The target is the putative catalytic core domain of a bacterial MazG-type NTP pyrophosphohydrolase.

Target sequence: MKKFDSNYKLLEDMYRDGYFPNFLVDKVKNLVQEVITLLETGERDLENIQRKFDEMTLAINDLEEEFEENDSELETAARESIGETVAYILEWFDIDIDVETAISEREW

Starting nanobody, numbered sequentially along the chain: QVQLQESGGGLVQSGGSLRLSCAASRNILILKEIGWYRQAPGNQRELVASISRRGITNYVDSVKGRFTISRDIAENTVYLQMNSLNPEDTAVYYCKGINTFARPPKTYWGKGTQVTVSS

Backbone model:
Amino acid sequence: MKKFDSNYKLLEDMYRDGYFPNFLVDKVKNLVQEVITLLETGERDLENIQRKFDEMTLAINDLEEEFEENDSELETAARESIGETVAYILEWFDIDIDVETAISEREW
Amino acid sequence: QVQLQESGGGLVQSGGSLRLSCAASRNILILKEIGWYRQAPGNQRELVASISRRGITNYVDSVKGRFTISRDIAENTVYLQMNSLNPEDTAVYYCKGINTFARPPKTYWGKGTQVTVSS
Repeated sequence: MKKFDSNYKLLEDMYRDGYFPNFLVDKVKNLVQEVITLLETGERDLENIQRKFDEMTLAINDLEEEFEENDSELETAARESIGETVAYILEWFDIDIDVETAISEREW
Repeated sequence: QVQLQESGGGLVQSGGSLRLSCAASRNILILKEIGWYRQAPGNQRELVASISRRGITNYVDSVKGRFTISRDIAENTVYLQMNSLNPEDTAVYYCKGINTFARPPKTYWGKGTQVTVSS
């Protein structure tokens, strides 16, 4: 079973940007990690993988209110950081799903 | 912001080869598509070849079989291998990237690199 890249820093650009509270970026990171954990088990059924990304994306949608309450927002920099992270995961595990399809349930 | 920088242009004899590079300032997987365009004097800028985020390539008919677009994701670089060059390939070659995570989507262009093919 392939393990994810231990050197890749998830959501690095969001952590570097003081506009995003770290405790909220941690919540996004944990949601992304759940997909990584599934892929590390050897899951390769594209429908199951897409369903897991949908769960992740919908949960991130639910965090939008928390970001707003903390004078923050899931805006272009966040979209790019999350998109880049998901694209890297898909490439690392050789999953034949484009990142825009993977996170298509996003409201951000 | 994504910055794109082309290199590898120059003067080459007809039938020769060149390899162009387009270095990106951040991970090229943020770009939905990245590609090579060219512009000869007096002409409009035209697509030459493109590669999607998933690695799907597209070529204009006039370069099929002679040019190959490729990438090195770890180096954030896209290449254009140009073989069997002829004088009609003389142009400034530009790298273009499209970021659809920006709202509105943003297009980035490099400054271009001159390719001159002598007869």

All structures and binding effects described here are inferred by computation, and none has been measured.

The first variant, F101V in CDR3, brings a predicted loss against the starting design. The binder's F101 lies against target R79, E80, G83, V99 and E100, and forms a backbone hydrogen bond with R79. Valine keeps only the packing on V99, and the backbone bond moves to target R106. Some contacts form elsewhere, but the binder's N99 loses its hydrogen bond to E80. A broad aromatic ring can cover both hydrophobic groups and the carbon stems of charged side chains, and valine is probably too short to span this patch. The starting design remains the running best.

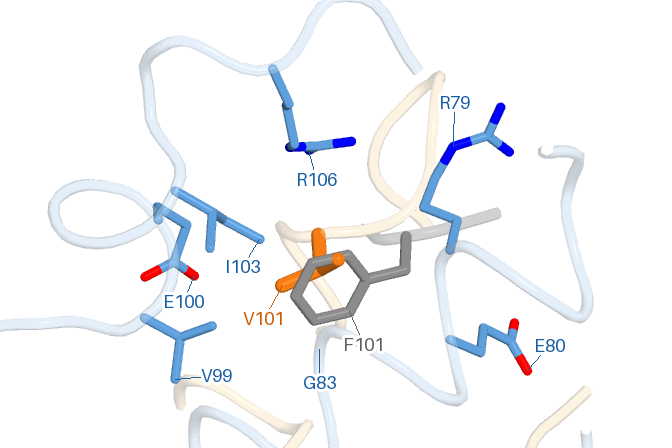
F101V, with the old side chain in gray, the new one in orange and target residues, including R79, E80, G83 and V99, in blue. The close-ups each come from a single predicted structure, whose polar contacts are dashed; the discussion ignores those that don't recur across predictions.

With T100Y/F101Q, predicted affinity is much lower, and the model cannot place the binder reliably. The binder's T100 hydrogen-bonds to target E100, and tyrosine would carry its hydroxyl much farther from the backbone. Glutamine, meanwhile, puts a flexible polar chain where the F101 ring was packed. Either mutation could be responsible, and both are dropped.

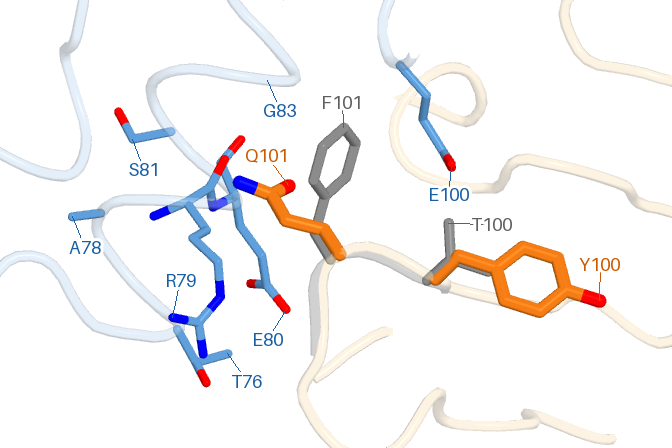
T100Y/F101Q laid onto the earlier design's pose, near target R79, E80, G83 and E100.

L29Y/R54K is also expected to hurt badly. In CDR1, L29 rests on target A87 and E91, while in CDR2, R54 forms a salt bridge with target D96 and lies against D98. Tyrosine may be too bulky for the helix surface, and lysine keeps the charge of arginine but not its reach or hydrogen-bonding geometry. With no dependable structure for the variant, these remain guesses.

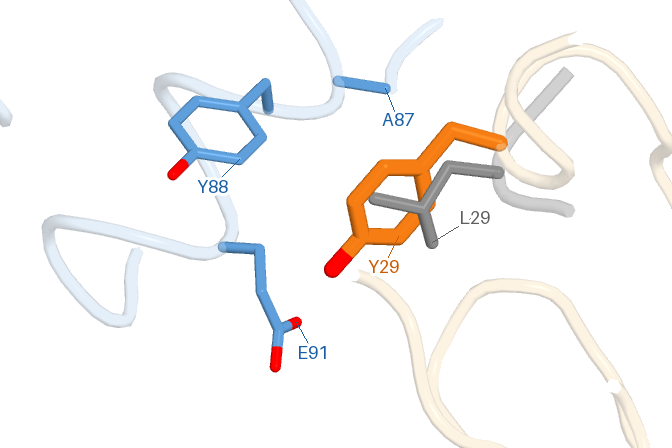
L29Y beside target A87, Y88 and E91.

S52T/K106E comes out ahead in the prediction. Neither binder position, 52 in CDR2 or 106 in CDR3, makes a steady contact with the target before or after, so the contacts do not explain the gain. An added methyl group or a reversed charge might affect how the loops are held, but neither mutation is tested alone. Both are carried forward in the new running best.

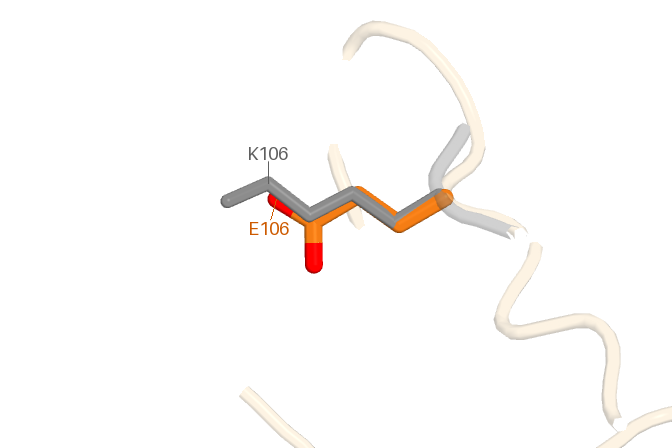
K106E, with no target residue close enough to be drawn.

Next comes N27D/A102L, a large predicted loss that leaves the binding mode uncertain. The binder's N27, in CDR1, packs against target E84, so aspartate would put a negative charge beside another. A102, in CDR3, only grazes target T76 and E80, and leucine may fit poorly there. Charge repulsion is a plausible cause, though the pair does not isolate it. The running best is unchanged.

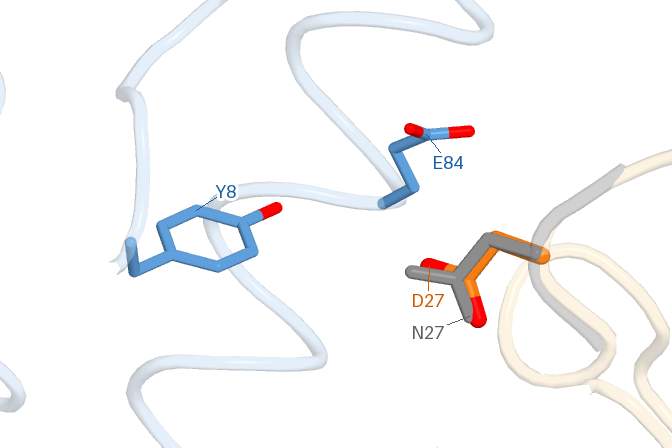
N27D laid onto the earlier design's pose, near target Y8 and E84.

N99Y alone is predicted to be severely damaging, and no credible complex emerges. The binder's N99, in CDR3, hydrogen-bonds to target E80, and its short amide is a good donor for a carboxylate. Tyrosine can donate a hydrogen bond too, but from the far end of a rigid ring. The position probably depends on having a donor at just this distance, so asparagine stays.

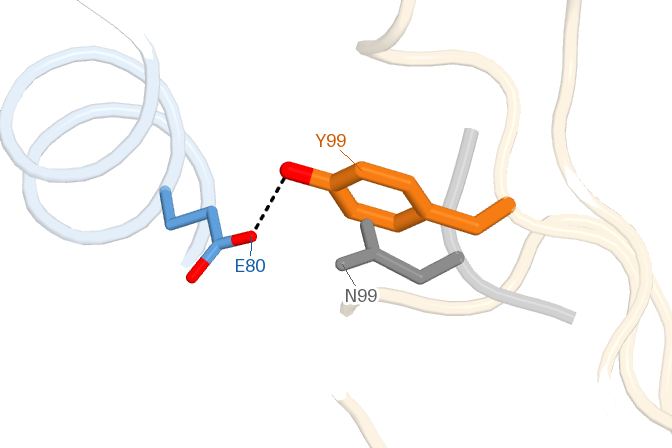
N99Y beside target E80.

N99H/R103K falls far behind in the prediction, again without a settled binding geometry. Histidine changes the shape of the donor facing target E80. The binder's R103, in CDR3, packs on target R79 and hydrogen-bonds to the backbone of W108, despite sitting close to the positive charges of target R79 and R106. Lysine would keep that repulsion while giving up the flat guanidinium group that suits stacking and hydrogen bonding. The loss could come from either mutation.

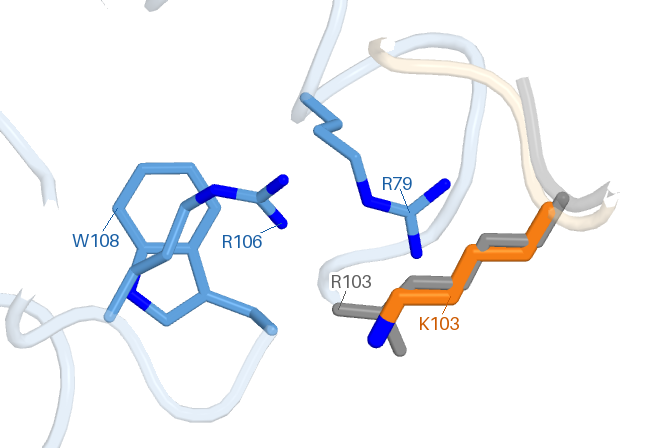
R103K near target R79, R106 and W108.

For I30V/F101Y, the result is a steep predicted loss, with no placement that can be trusted. The binder's I30, in CDR1, starts out against target E80 and E84, and valine shortens it by a carbon. Tyrosine preserves the ring at binder position 101 but adds a hydroxyl, which needs both room and a polar partner. Chemically conservative mutations can evidently be costly in combination, and neither is kept.

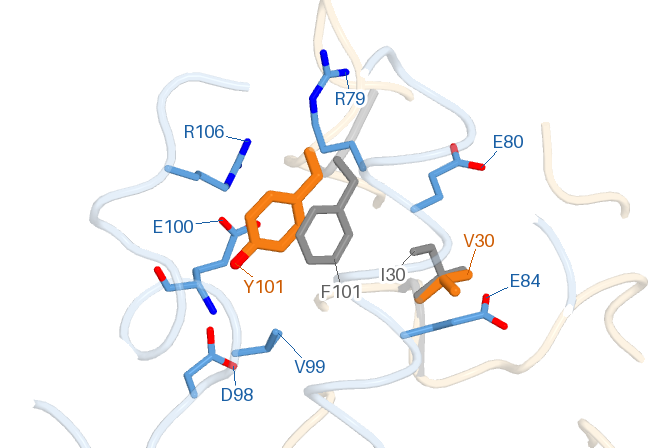
I30V/F101Y laid onto the earlier design's pose, near target R79, E80, E84, V99 and E100.

Predicted affinity drops sharply with N99E/F101L, and the model finds no consistent way to dock the variant. Glutamate replaces the binder's hydrogen-bond donor to target E80 with a like charge. Leucine stays hydrophobic but lacks the flat face that F101 spreads between target R79 and V99. Both mutations disturb contacts with E80, and their effects cannot be separated.

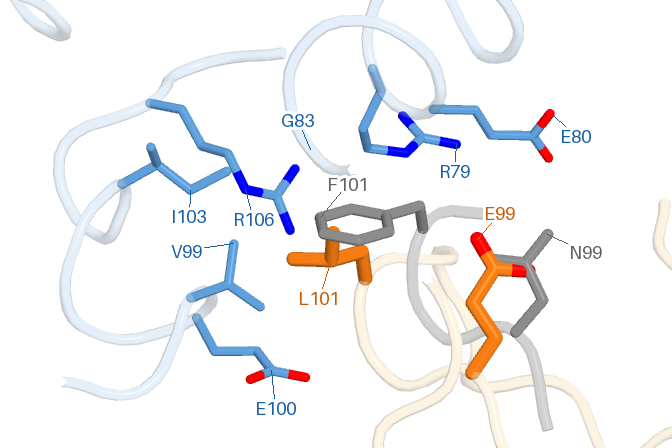
N99E/F101L among target R79, E80, G83, V99 and E100.

The single mutation N27S yields a large predicted gain. Serine packs on target E84 just as asparagine does, and the neighboring binder residue R26 actually loses its salt bridge with E84. The contacts therefore offer no clear explanation, although serine may let CDR1 sit more comfortably on the helix. Because nothing else is mutated, the gain belongs to S27, which joins T52 and E106 in the running best.

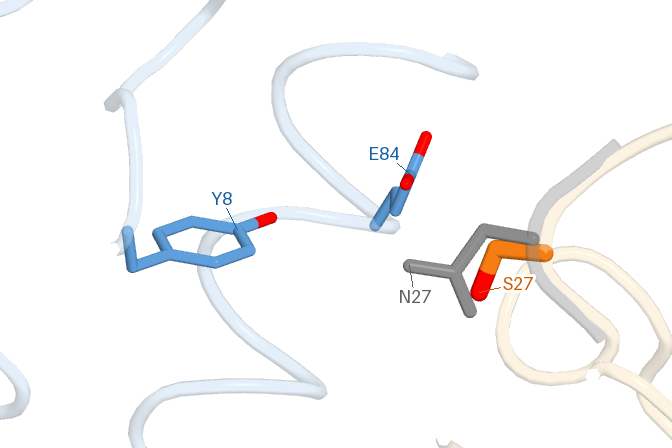
N27S near target Y8 and E84.

F101R is expected to hurt greatly, and the variant has no well-defined position on the target. Arginine might seem a match for target E80 and E100, but the patch under the binder's F101 also includes G83, V99 and the positively charged R79. Together with F101V, this suggests that the site favors a broad nonpolar surface over a charge partner. Phenylalanine is retained.

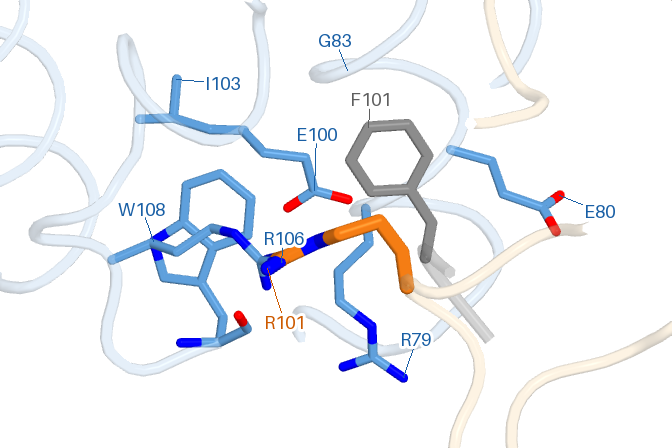
F101R laid onto the earlier design's pose, near target R79, E80, G83, E100 and R106.

I30L/R54L is predicted to be advantageous. In the running best, the binder's I30 now only brushes target E80 and E84, whereas leucine, which branches farther from the backbone, packs against E80. At binder position 54, the salt bridge with target D96 is given up, and leucine lies against I97 and D98 in the same target loop. An exposed salt bridge is often worth little because water competes for both partners, so hydrophobic contact may be a fair exchange. The gain comes even though the binder's E106 now lies near the like charge of target E80. Neither leucine can be credited alone, and both enter the running best.

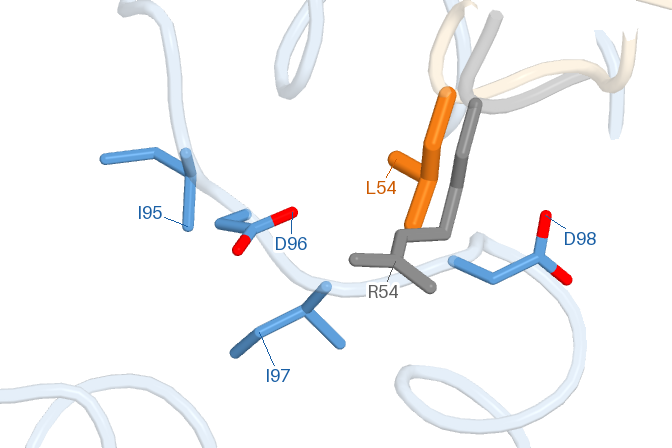
R54L beside target I95, D96, I97 and D98.

A heavy predicted loss follows R26Y/L54V, whose bound arrangement is left unresolved. The binder's R26, in CDR1, forms salt bridges with target D13 and E80, which neutral tyrosine cannot replace. Valine at binder position 54 may be too short to reach target I97 and D98 as leucine does. One or both changes may matter, and R26 and L54 stay.

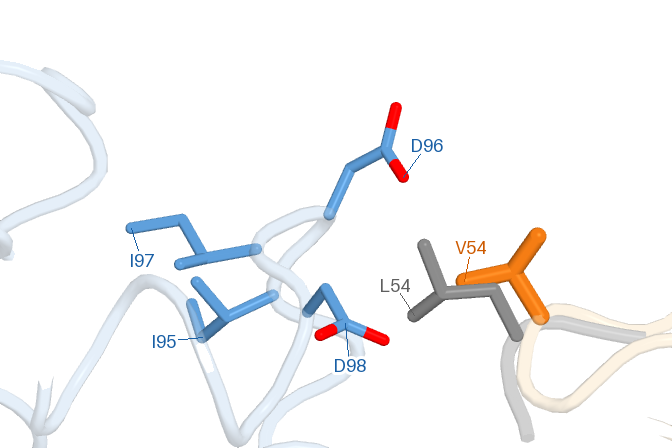
L54V beside target I95, D96, I97 and D98.

S27Y/A102H is predicted to be tolerated, finishing about level with the running best. Tyrosine extends the contact at binder position 27 from target E84 to A87 and Y88. Histidine turns the glancing contact of A102 into packing on target T76 and a hydrogen bond with E80. However, the binder's L29 loses the packing it now has on A87 and Y88, and framework residue R71 loses a salt bridge with target E91. Tyrosine seems to take over surface that L29 already covers, so the new contacts may simply offset the old. The running best keeps S27 and A102.

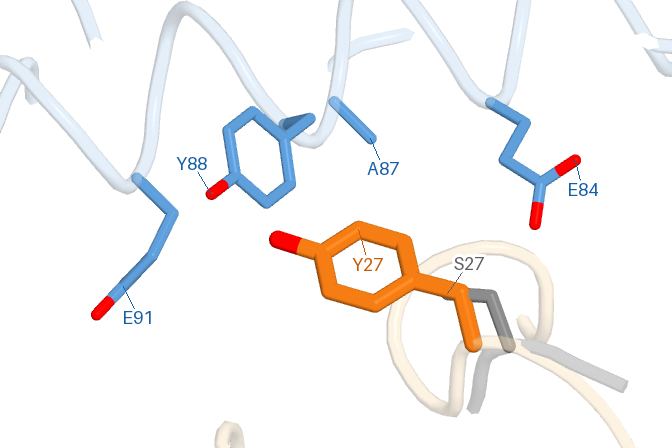
S27Y near target E84, A87, Y88 and E91.

L29S/F101Y ends up well behind in the prediction, by a wide margin and with no convincing complex. Serine removes most of the hydrophobic side chain that binder position 29 lays on target A87 and Y88. F101Y again adds a hydroxyl to the ring that rests between target R79 and V99. Both variants containing it fare badly, which casts suspicion on tyrosine, but each also trims a hydrophobic residue in CDR1.

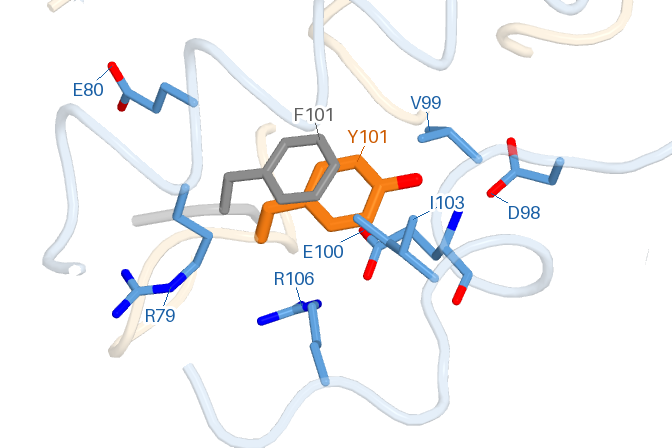
F101Y laid onto the earlier design's pose, near target R79, E80, V99, E100 and R106.

With L29G/R103K, predicted affinity is far lower. Glycine has no side chain to pack on target A87 and Y88, and makes only faint contact with A87 and V99. Lysine just skims target T76 and R79, losing the packing on R79 and the hydrogen bond to the W108 backbone that the binder's R103 provides. A new backbone hydrogen bond from binder S27 to target E84, and packing of F101 on target R106, do not compensate. Weakened contacts in both CDR1 and CDR3 probably account for the loss, and neither mutation is kept.

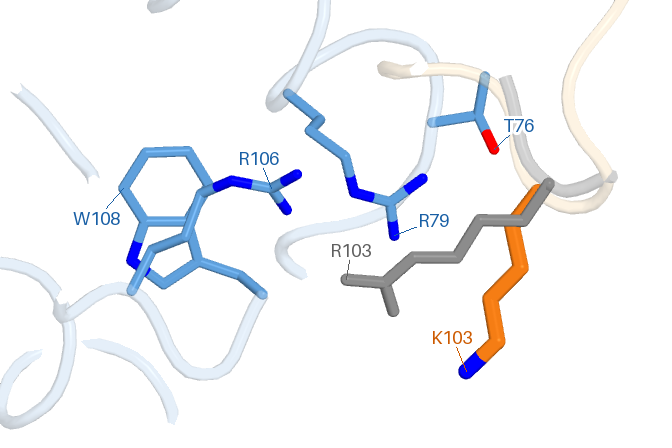
R103K near target T76, R79, R106 and W108.

The best design overall carries N27S/I30L/S52T/R54L/K106E. Its interface is modelled with confidence, and its predicted affinity is much higher than that of the starting nanobody.

Final sequence: QVQLQESGGGLVQSGGSLRLSCAASRSILLLKEIGWYRQAPGNQRELVASITRLGITNYVDSVKGRFTISRDIAENTVYLQMNSLNPEDTAVYYCKGINTFARPPETYWGKGTQVTVSS

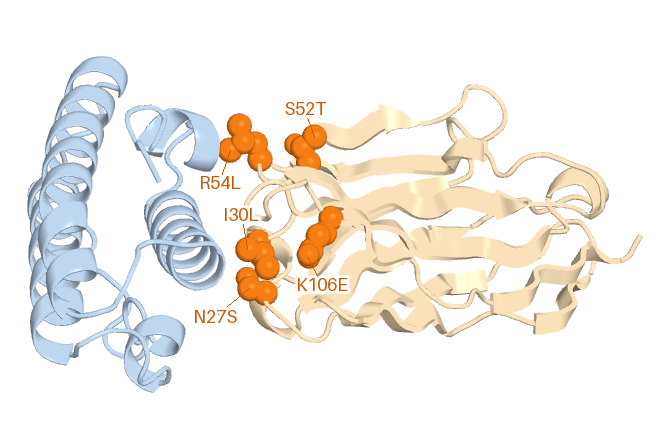
The final complex, with the target in pale blue, the binder in pale orange and the side chains that differ from the start as orange spheres.

Against this target, the predictions favor a CDR3 with phenylalanine at 101, covering target R79, E80, G83, V99 and E100, and asparagine at 99, donating a hydrogen bond to E80. These positions have the firmest support, since single mutations at each are predicted to hurt. The best design also keeps the short hydroxyl of T100 toward target E100 and the guanidinium of R103 against target R79 and the W108 backbone, though these are tested only in pairs.

In CDR1, the predictions favor serine over asparagine at 27, beside target E84, and leucines at 29 and 30, against A87 and Y88 and against E80, respectively. In CDR2, they favor leucine at 54 on target I97 and D98, with its benefit seen only alongside L30. Binder arginines meet the acidic surface: R26 pairs with D13 and E80, R53 with D98 and E100, and framework R71 with E91, on which I73 also packs. T52 and E106 are favored as a pair, for reasons the contacts do not reveal.

The predictions argue most clearly against replacing F101 or N99. With less certainty, they disfavor acidic residues at binder positions 27 and 99, shrinking the hydrophobic side chains at 29, 30 and 54, removing the charge at 26, and swapping R103 for lysine. Acidic as this target is, the favored binder relies on close nonpolar packing and well-placed hydrogen bonds as well as on salt bridges.